# Mutating a minibinder against a Pasteurellaceae adhesin

The target is an adhesin from Pasteurellaceae, or possibly one domain of it.

Target sequence: MRKLLGITVLTLCTTSAFATDKNVVFSCTSTEGKPLTVKRVGNDYEYSYDKTIFKNPIKKAVTNDGSIIARGSGFTTYALELKNDGLKYVVGFVQPNGNSKEFIEPGATISRDNDQPSIGSVDCDPYKKIYYKFDVHLMNTL

Starting binder sequence: MTLEERIVKYLVKQYPDEFSKLAERIKNALGLSEDEAIERAKDWIVEFSLTGDAEALEDWSKMSEEDKEEILRALYRFGRWFSVAKYKFTQ

Modelled complex:
């Protein structure tokens, strides 16, 4: 616990302030060194990682079952579900209550849209800049 | 079956490799049998997802700081998935 909290404090700060594209909803560098982003493009969210790029209408995406802000007793979950070609891409992280600059397990989880086991993930590098500004006013709150 | 039991059963099916890794870490950290570690992992996922309090988990204090750190990261990941599944199951 103590070591994890200490590491998290070191990743807080100022580098997030330099991600200045106002259309960026989520951005990180993966552990493989590649950018993972979700951006607003017109009326769509555009997911981009490696060779996978696709759009979902924002109005639909924010209503998906996996698009939520869940405020629990000890932590808050931010999750945005996007869909492409029969797959779900859930982008998000966990944030301990009372620490708005900590990111726990940031990234994307990829699964089939038919409740079969997940097929992979994109994990954000915690030592690289992580930026988010979800449209929280449009999302489901639990 | 309780809502929490339904959620954990779903998560084990949805993320079997990640669940197996968590159970193996708990097994090794606490010296449990494989079956005991599987049941402990399910209990810890439920309890941590509901409370956010790792210090309250059974035998947590007995583990090394390294094991605590690795297991806590896994519990936060399952906590995220638990929150999403809970929303899905209560619609």
């Amino acid at each position: 616990m103590r070591k994890l909290l200490g590491i998290t404090v070191l990743t807080l700060c100022t580098t997030s302030a330099f991600a200045t594209d106002k259309n960026v909803v989520f951005s990180c560098t993966s552990t493989e060194g590649k950018p993972l982003t979700v951006k607003r493009v017109g009326n769509d969210y555009e997911y981009s990682y490696d060779k996978t790029i696709f759009k979902n209408p924002i109005k639909k995406a924010v209503t998906n079952d996996g698009s939520i802000i869940a405020r629990g007793s000890g932590f808050t979950t931010y999750a945005l579900e996007l869909k492409n070609d029969g797959l779900k891409y859930v982008v998000g992280f966990v944030q301990p209550n009372g620490n708005s600059k900590e990111f726990i397990e940031p990234g994307a989880t990829i699964s089939r849209d038919n409740d079969q086991p997940s097929i992979g993930s994109v994990d954000c590098d915690p030592y690289k800049k992580i930026y988010y500004k979800f449209d929280v006013h449009l999302m489901n709150t639990l | 079956m309780t809502l929490e039991e339904r959620i954990v059963k779903y998560l084990v099916k949805q993320y079997p490799d990640e669940f197996s890794k968590l159970a193996e870490r708990i097994k090794n950290a606490l010296g449990l049998s494989e079956d005991e570690a599987i049941e402990r992992a399910k209990d810890w996922i439920v309890e941590f997802s509901l409370t956010g309090d790792a210090e309250a988990l059974e035998d947590w204090s007995k583990m090394s700081e390294e094991d605590k750190e690795e297991i806590l990261r896994a519990l936060y990941r399952f906590g995220r998935w638990f929150s999403v599944a809970k929303y899905k199951f209560t619609q």

All structures and effects described here are computed predictions rather than measurements, and real binding may differ.

## Phe48Gln

What happens when Phe48, in the binder's third helix, becomes glutamine?

Predicted affinity is far lower, so the starting design remains the incumbent, the best so far. Phe48 rests against the target's Phe75, whereas the mutant cannot be placed reliably on the target. A polar amide is probably a poor substitute in this pairing of aromatic rings.

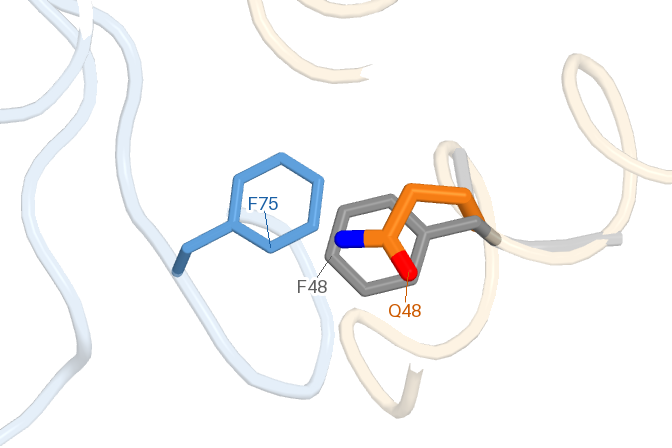
Phe48Gln, with the old side chain in gray, the new one in orange and the target's Phe75 in blue. These views use one predicted model apiece and draw its polar contacts as dashes; only those that persist from model to model count as bonds in the text.

## Phe48Trp/Glu65Asp

How does the binder fare with tryptophan at position 48 and aspartate at position 65, in helix 4?

It is predicted to bind more weakly, and the incumbent stays. Glu65 has no lasting contact with the target, so suspicion falls on the larger ring beside the target's Phe75. However, the mutant's placement is uncertain, and the two effects cannot be separated.

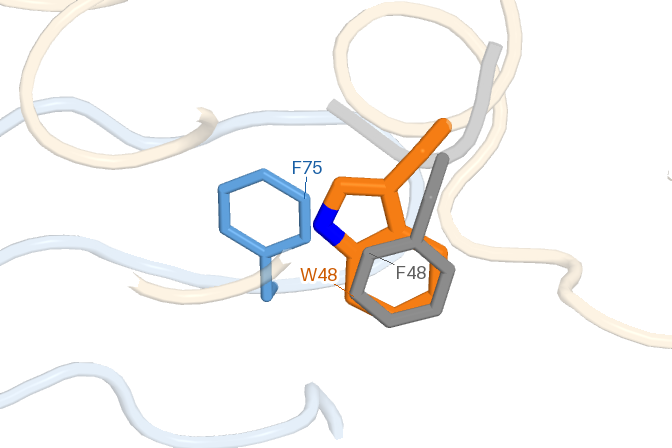
Phe48Trp beside the target's Phe75.

## Tyr15Phe

What is the effect of removing the hydroxyl from Tyr15, in the loop after the binder's first helix?

The design is predicted to bind more tightly and becomes the incumbent. Phenylalanine lies against the target's Thr109 and Ser118, just as tyrosine does. Elsewhere, binder Gln14 gains a hydrogen bond to the backbone of target Asn114, while binder Arg80 loses those to target Thr109 and the Gly92 backbone. The site may prefer a less polar ring, though these mixed changes offer no clear explanation.

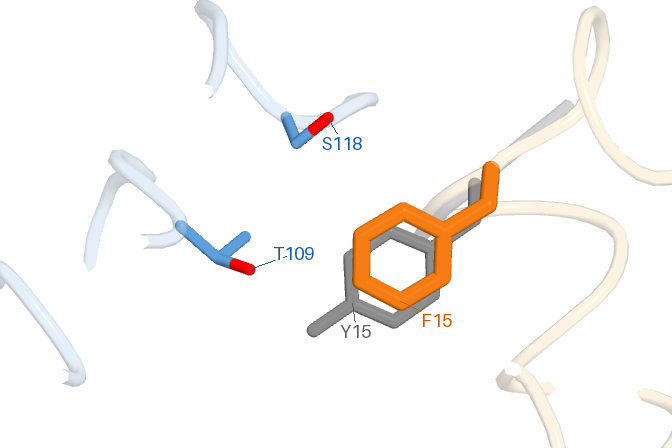
Tyr15Phe with the target's Thr109 and Ser118.

## Gln14Tyr/Tyr76Trp

What follows from placing tyrosine at position 14 in helix 1 and tryptophan at position 76 in helix 4?

The pair is disfavored by the calculation and is dropped. Tyr14 contacts the target's Ser111, Arg112, Asp115 and Gln116, but gives up glutamine's hydrogen bonds to the target backbone at Asn114 and Gln116. Trp76 keeps target Phe75, Val94 and Ile104 and adds Pro96, while binder Phe48 loses its hold on Phe75. The new contacts apparently fail to repay the lost ones.

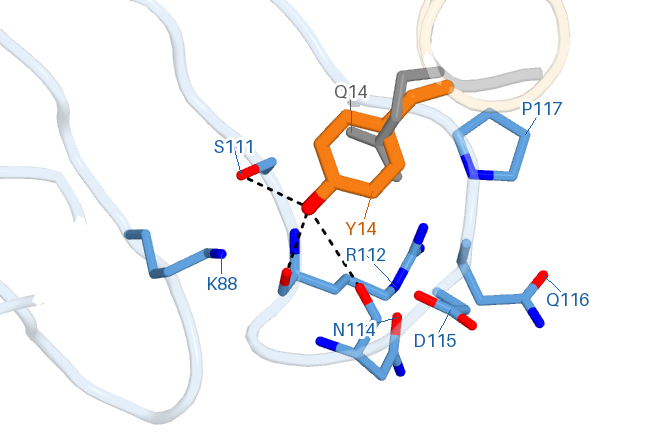
Gln14Tyr among target residues including Ser111, Arg112, Asn114, Asp115 and Gln116.

## Arg73Asp

Does reversing the charge at position 73, in the binder's fourth helix, matter?

The mutation is predicted to destabilize the complex greatly, so arginine stays. Arg73 lies against the target's Glu105, and aspartate puts a negative charge close to that acidic side chain. Repulsion is the likely cause. Binder Gln14 also loses its hydrogen bond to target Asn114.

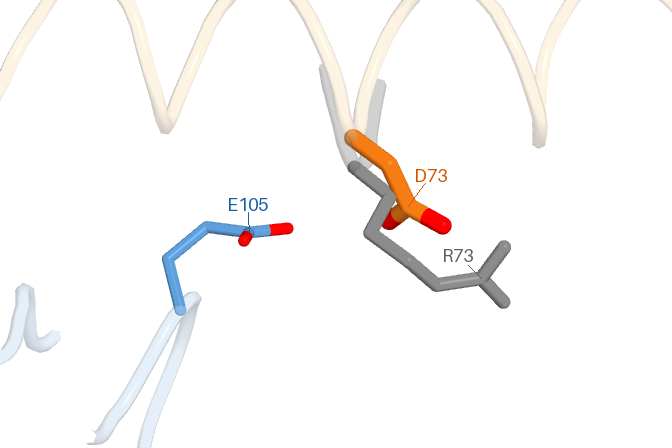
Arg73Asp next to the target's Glu105.

## Phe48Arg/Ser49Leu

What if the neighboring positions 48 and 49 in helix 3 become arginine and leucine?

Predicted affinity is much lower, and neither mutation is kept. In the incumbent, Phe48 presses on the target's Phe75 and Ser49 only grazes it. The mutant has no dependable bound arrangement. Loss of the phenyl ring could be enough, as Phe48Gln suggests, although leucine may contribute.

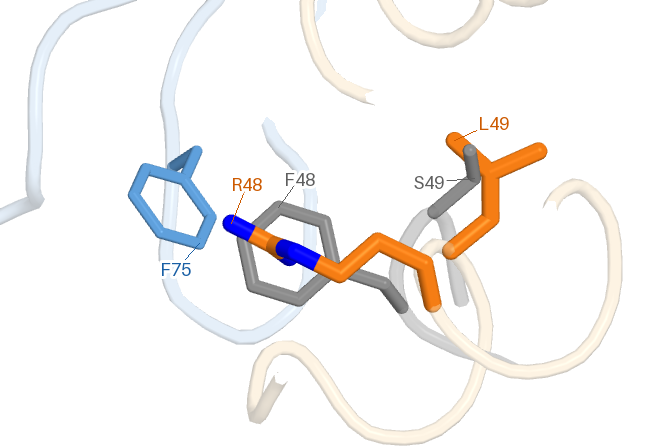
Phe48Arg/Ser49Leu with the target's Phe75.

## Ser49Ile/Ser83Asp

How does the binder respond when Ser49 in helix 3 becomes isoleucine and Ser83 in helix 4 becomes aspartate?

It is predicted to bind far more weakly, leaving the incumbent in place. The local contacts do not show why: Ile49 now meets the target's Phe75, and Asp83 keeps serine's hydrogen bond to target Thr77 while reaching Ala70. A charge may be costly to bury there. Contacts also disappear farther away, including the salt bridge from binder Arg77 to target Asp123.

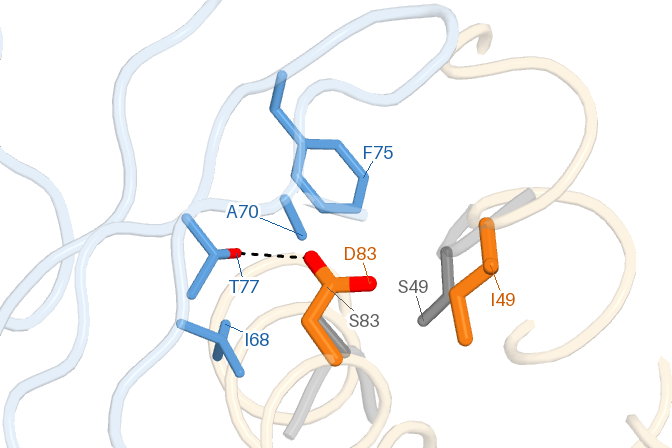
Ser49Ile/Ser83Asp with the target's Ile68, Ala70, Phe75 and Thr77.

## Tyr76Leu/Gly79Met

What comes of putting leucine at position 76 and methionine at position 79, about a turn apart in helix 4?

The calculation strongly disfavors this design, and it is set aside. Tyr76 spans the target's Phe75, Val94 and Ile104, but leucine reaches only Ile104. Met79 covers Phe75 and Val94, where glycine offers little, yet binder Phe48 parts from Phe75. Aliphatic chains may fit this hydrophobic patch less well than the original rings.

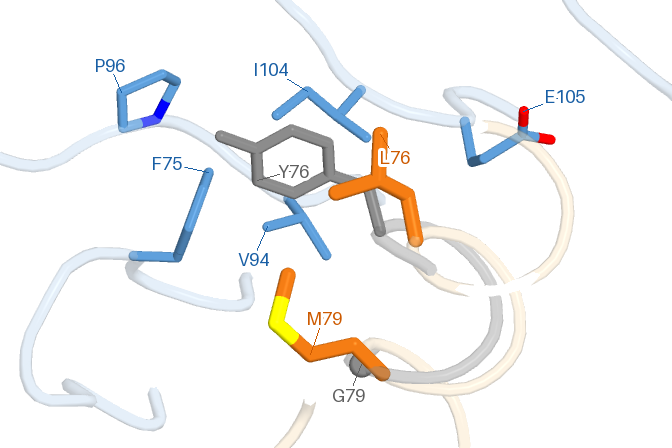
Tyr76Leu/Gly79Met facing the target's Phe75, Val94, Pro96 and Ile104.

## Ser49Leu/Val84Trp

How does leucine at position 49 combine with tryptophan at position 84, in helix 4?

Together they are predicted to destabilize the complex severely, so the incumbent stands. Val84 sits against the target's Ile68, and Ser49 brushes target Phe75. Both replacements are much bulkier, which makes crowding plausible, but the modelled complex is too uncertain to locate the problem.

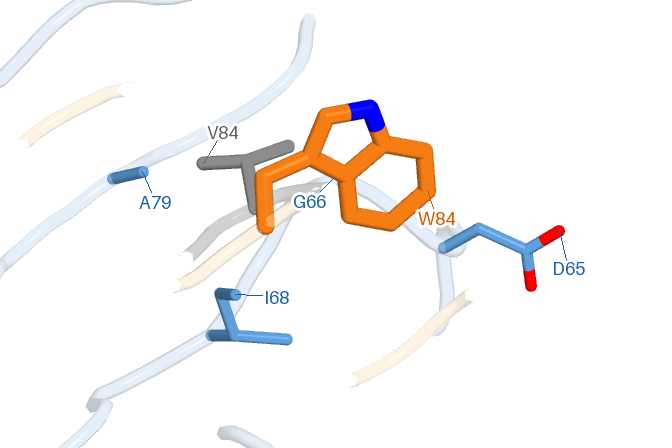
Val84Trp near the target's Asp65, Gly66, Ile68 and Ala79.

## Leu50Val/Arg73Tyr

What is the result of valine at position 50 in helix 3, together with tyrosine at position 73?

Predicted affinity drops sharply, and both mutations are discarded. The backbone of Leu50 hydrogen-bonds to the target's Ser73, which Val50 hardly reaches. Tyr73 lies on target Ile104 and Glu105 and bonds to the Glu105 backbone, while binder Arg77 loses its salt bridge to target Asp123. Removing a positive charge near Glu105 may hurt, as may placing a beta-branched valine in a helix.

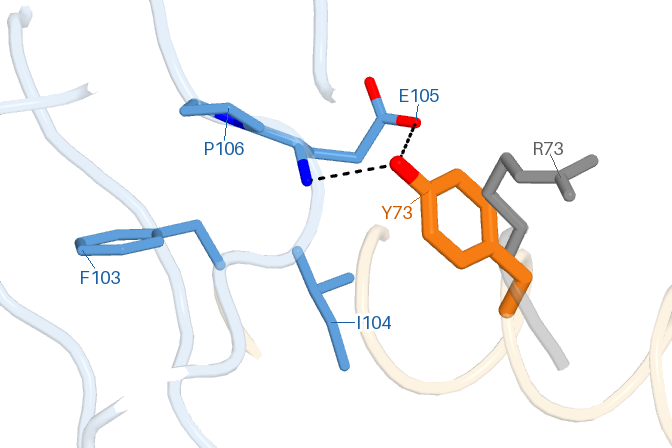
Arg73Tyr with the target's Phe103, Ile104, Glu105 and Pro106.

## Lys13Tyr

What does tyrosine do in place of Lys13, in the binder's first helix?

Predicted affinity is about the same, and the incumbent keeps its lysine. Lys13 only skims the target loop from Asp115 to Pro117, whereas tyrosine settles against Gln116 and Pro117. Binder Lys88 gains a salt bridge to Asp115, but other contacts go, including that of binder Pro16 with Pro117. Gains and losses seem to cancel.

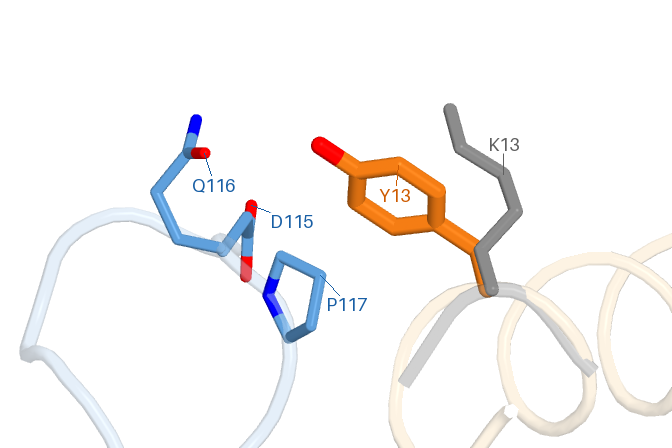
Lys13Tyr beside the target's Asp115, Gln116 and Pro117.

## Val84Ile/Tyr87Val

What happens with isoleucine at position 84 and valine at position 87, toward the end of helix 4?

The pair is predicted to stabilize the complex and is carried forward alongside Phe15. Ile84 retains valine's contact with the target's Ile68 and extends to Ala79. Val87 stays on target Asp65 and Ile68, giving up tyrosine's contacts with Asn140 and Leu142. A closer hydrophobic fit around Ile68 may explain the gain, but neither mutation can be credited alone.

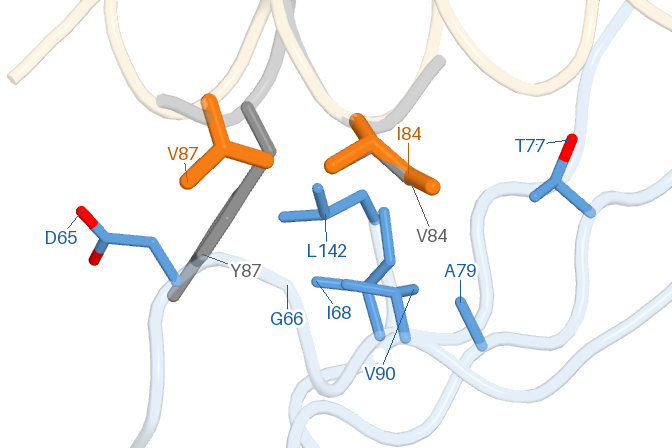
Val84Ile/Tyr87Val with target residues including Asp65, Ile68, Ala79 and Leu142.

## Ile84Gln/Val87Tyr

What if binder position 84 becomes glutamine while position 87 returns to tyrosine?

This design is predicted to bind much more weakly, so Ile84 and Val87 remain. Gln84 hydrogen-bonds to the backbone of the target's Gly66 but no longer covers Ile68 and Ala79. Tyr87 recovers its hydrogen bond to target Asn140. Since earlier incumbents accommodate that tyrosine, the loss of nonpolar contact at position 84 is probably an important part of the cost.

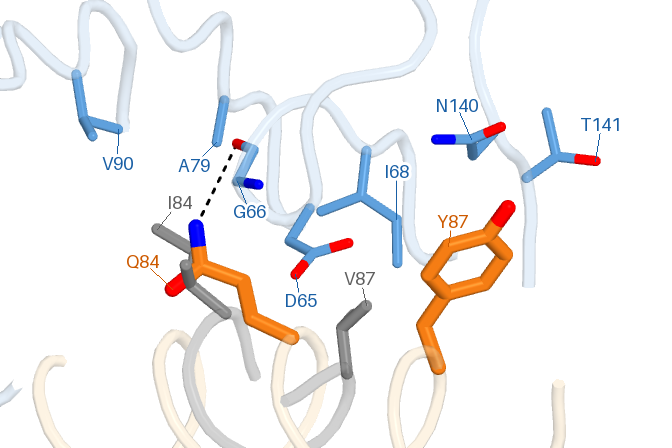
Ile84Gln/Val87Tyr near the target's Gly66, Ile68, Ala79 and Asn140.

## Gln14His/Ser49Met

How do histidine at position 14 and methionine at position 49 affect the binder?

They are heavily disfavored by the calculation and are not kept. His14 preserves hydrogen bonds to the target backbone at Gln116 and Ser118 and leans on Asp115, but lacks the bond to Asn114 and a further one to Ser118. Met49 makes fuller contact with target Phe75 than serine does. Glutamine may suit this loop better than a ring, though the contacts hardly account for so large an effect.

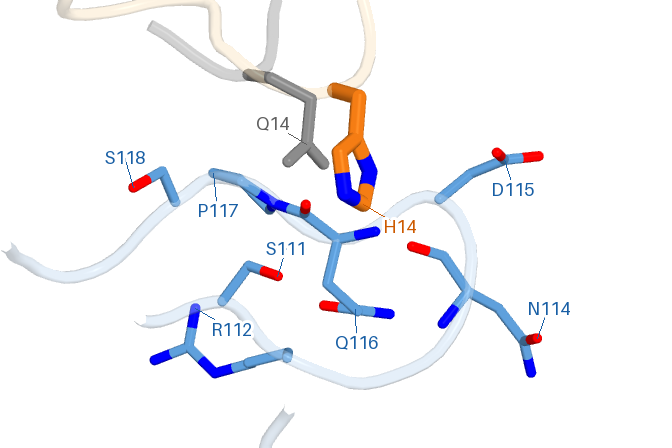
Gln14His with target residues including Asn114, Asp115, Gln116 and Ser118.

## Phe15Leu/Leu50Ala

What follows when the binder's loop residue Phe15 becomes leucine and Leu50 becomes alanine?

Predicted affinity is far lower, and the incumbent is unchanged. Ala50 maintains the backbone hydrogen bond to the target's Ser73. Leu15, however, loses the ring's contacts with target Thr109 and Ser118, and neighboring binder Gln14 no longer bonds to Ser118. An aromatic ring probably helps hold this segment against the target, although a cost from Ala50 cannot be excluded.

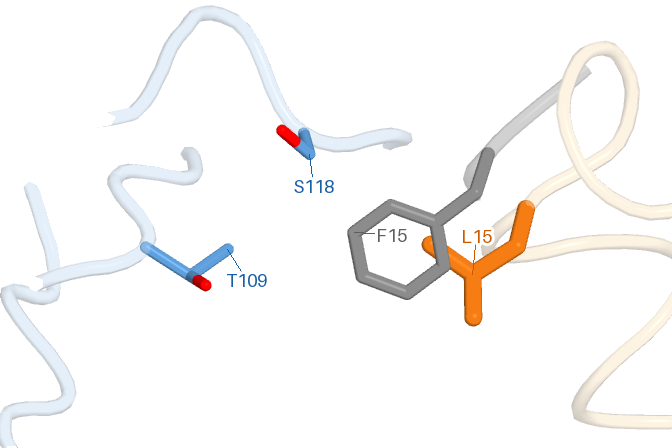
Phe15Leu with the target's Thr109 and Ser118.

## Glu4Pro/Trp81Tyr

What is the effect of proline at position 4 in helix 1, combined with tyrosine at position 81 in helix 4?

Predicted affinity is higher, making this design the incumbent. Trp81 has only a glancing contact with the target's Thr109 in the previous incumbent, whereas Tyr81 sits against it. Binder Arg80 regains contact with target Gly92, though binder Arg73 loses a salt bridge to Glu105. Neither residue at position 4 engages the target steadily, and proline is often tolerated near the start of a helix. The smaller ring may fit better, but its contribution is not isolated.

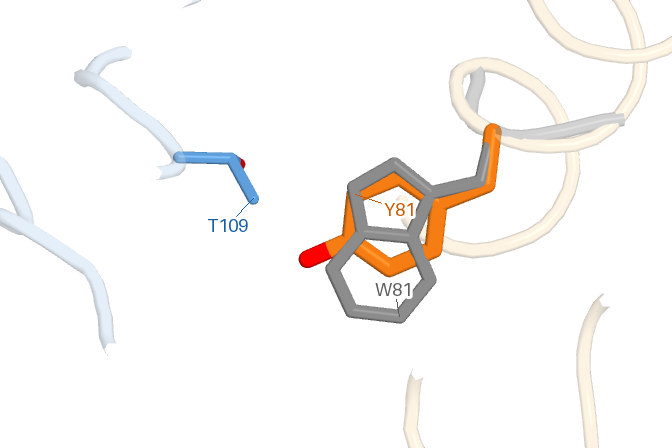
Trp81Tyr beside the target's Thr109.

## Ser49Ala/Tyr76Pro

How does the binder fare with alanine at position 49 and proline at position 76?

The complex is predicted to be greatly destabilized, and the incumbent holds. Ser49 scarcely meets the target's Phe75, but Tyr76 covers Phe75, Val94, Pro96 and Ile104. No trustworthy placement emerges for the mutant. Proline is the likelier cause, since it removes that ring and interrupts backbone hydrogen bonding within helix 4.

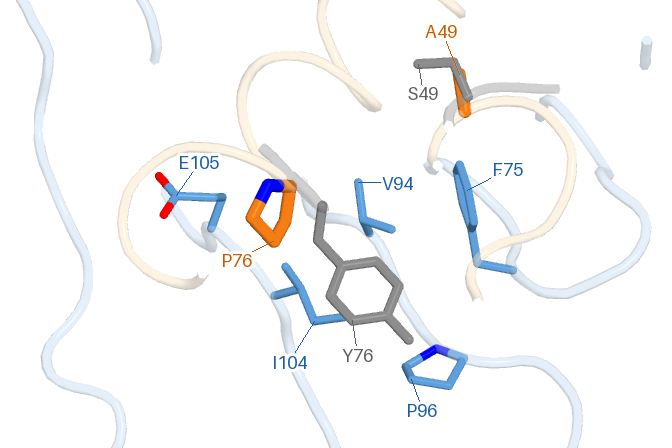
Ser49Ala/Tyr76Pro with the target's Phe75, Val94, Pro96 and Ile104.

## What this target wants from a binder

The best design overall carries Glu4Pro/Tyr15Phe/Trp81Tyr/Val84Ile/Tyr87Val. It is predicted to bind far more tightly than the starting binder, and its interface is modelled with confidence.

Final binder sequence: MTLPERIVKYLVKQFPDEFSKLAERIKNALGLSEDEAIERAKDWIVEFSLTGDAEALEDWSKMSEEDKEEILRALYRFGRYFSIAKVKFTQ

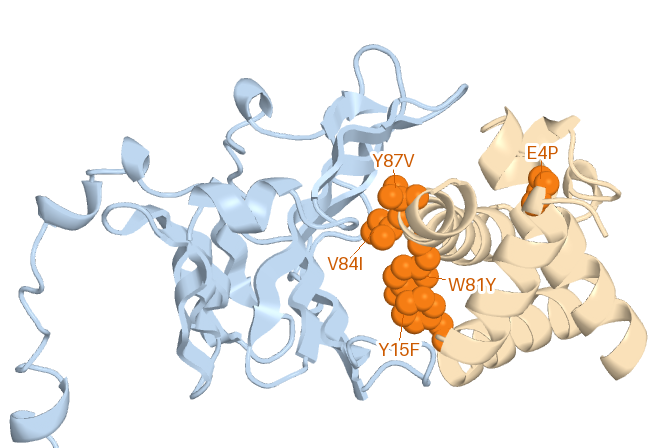
The whole final complex, with the target in pale blue, the binder in pale orange and side chains that differ from the start as orange spheres.

The predictions favor moderately sized aromatic rings on the target's strands. Binder Phe48 and Tyr76 cover the hydrophobic patch around target Phe75, and binder Tyr81 meets Thr109. Around target Ile68, the preference is for branched nonpolar side chains, supplied by the binder's Ile84 and Val87. At target Ser118 it is for binder Phe15, the only retained mutation tested alone.

The favored polar contacts include hydrogen bonds from binder Gln14 to the target's Gln116 and Ser118, from Ser83 to target Thr77, and from the Leu50 backbone to target Ser73. Binder Arg73 and Arg77 place positive charge by target Glu105, with Arg77 also pairing with Asp123, while binder Arg80 lies across the strands. Arg77 and Arg80 are never mutated, so their importance is inferred from contacts alone.

The predictions disfavor replacing Phe48 or putting an acid at binder position 73. With less certainty, because the mutations come in pairs, they also disfavor replacing Gln14 or Tyr76, losing the ring at 15, enlarging Ser49, placing aspartate at 83, and making 84 polar or very bulky. Added contacts tend not to raise predicted affinity when the existing aromatic contacts, loop hydrogen bonds or charge pairs are lost in exchange.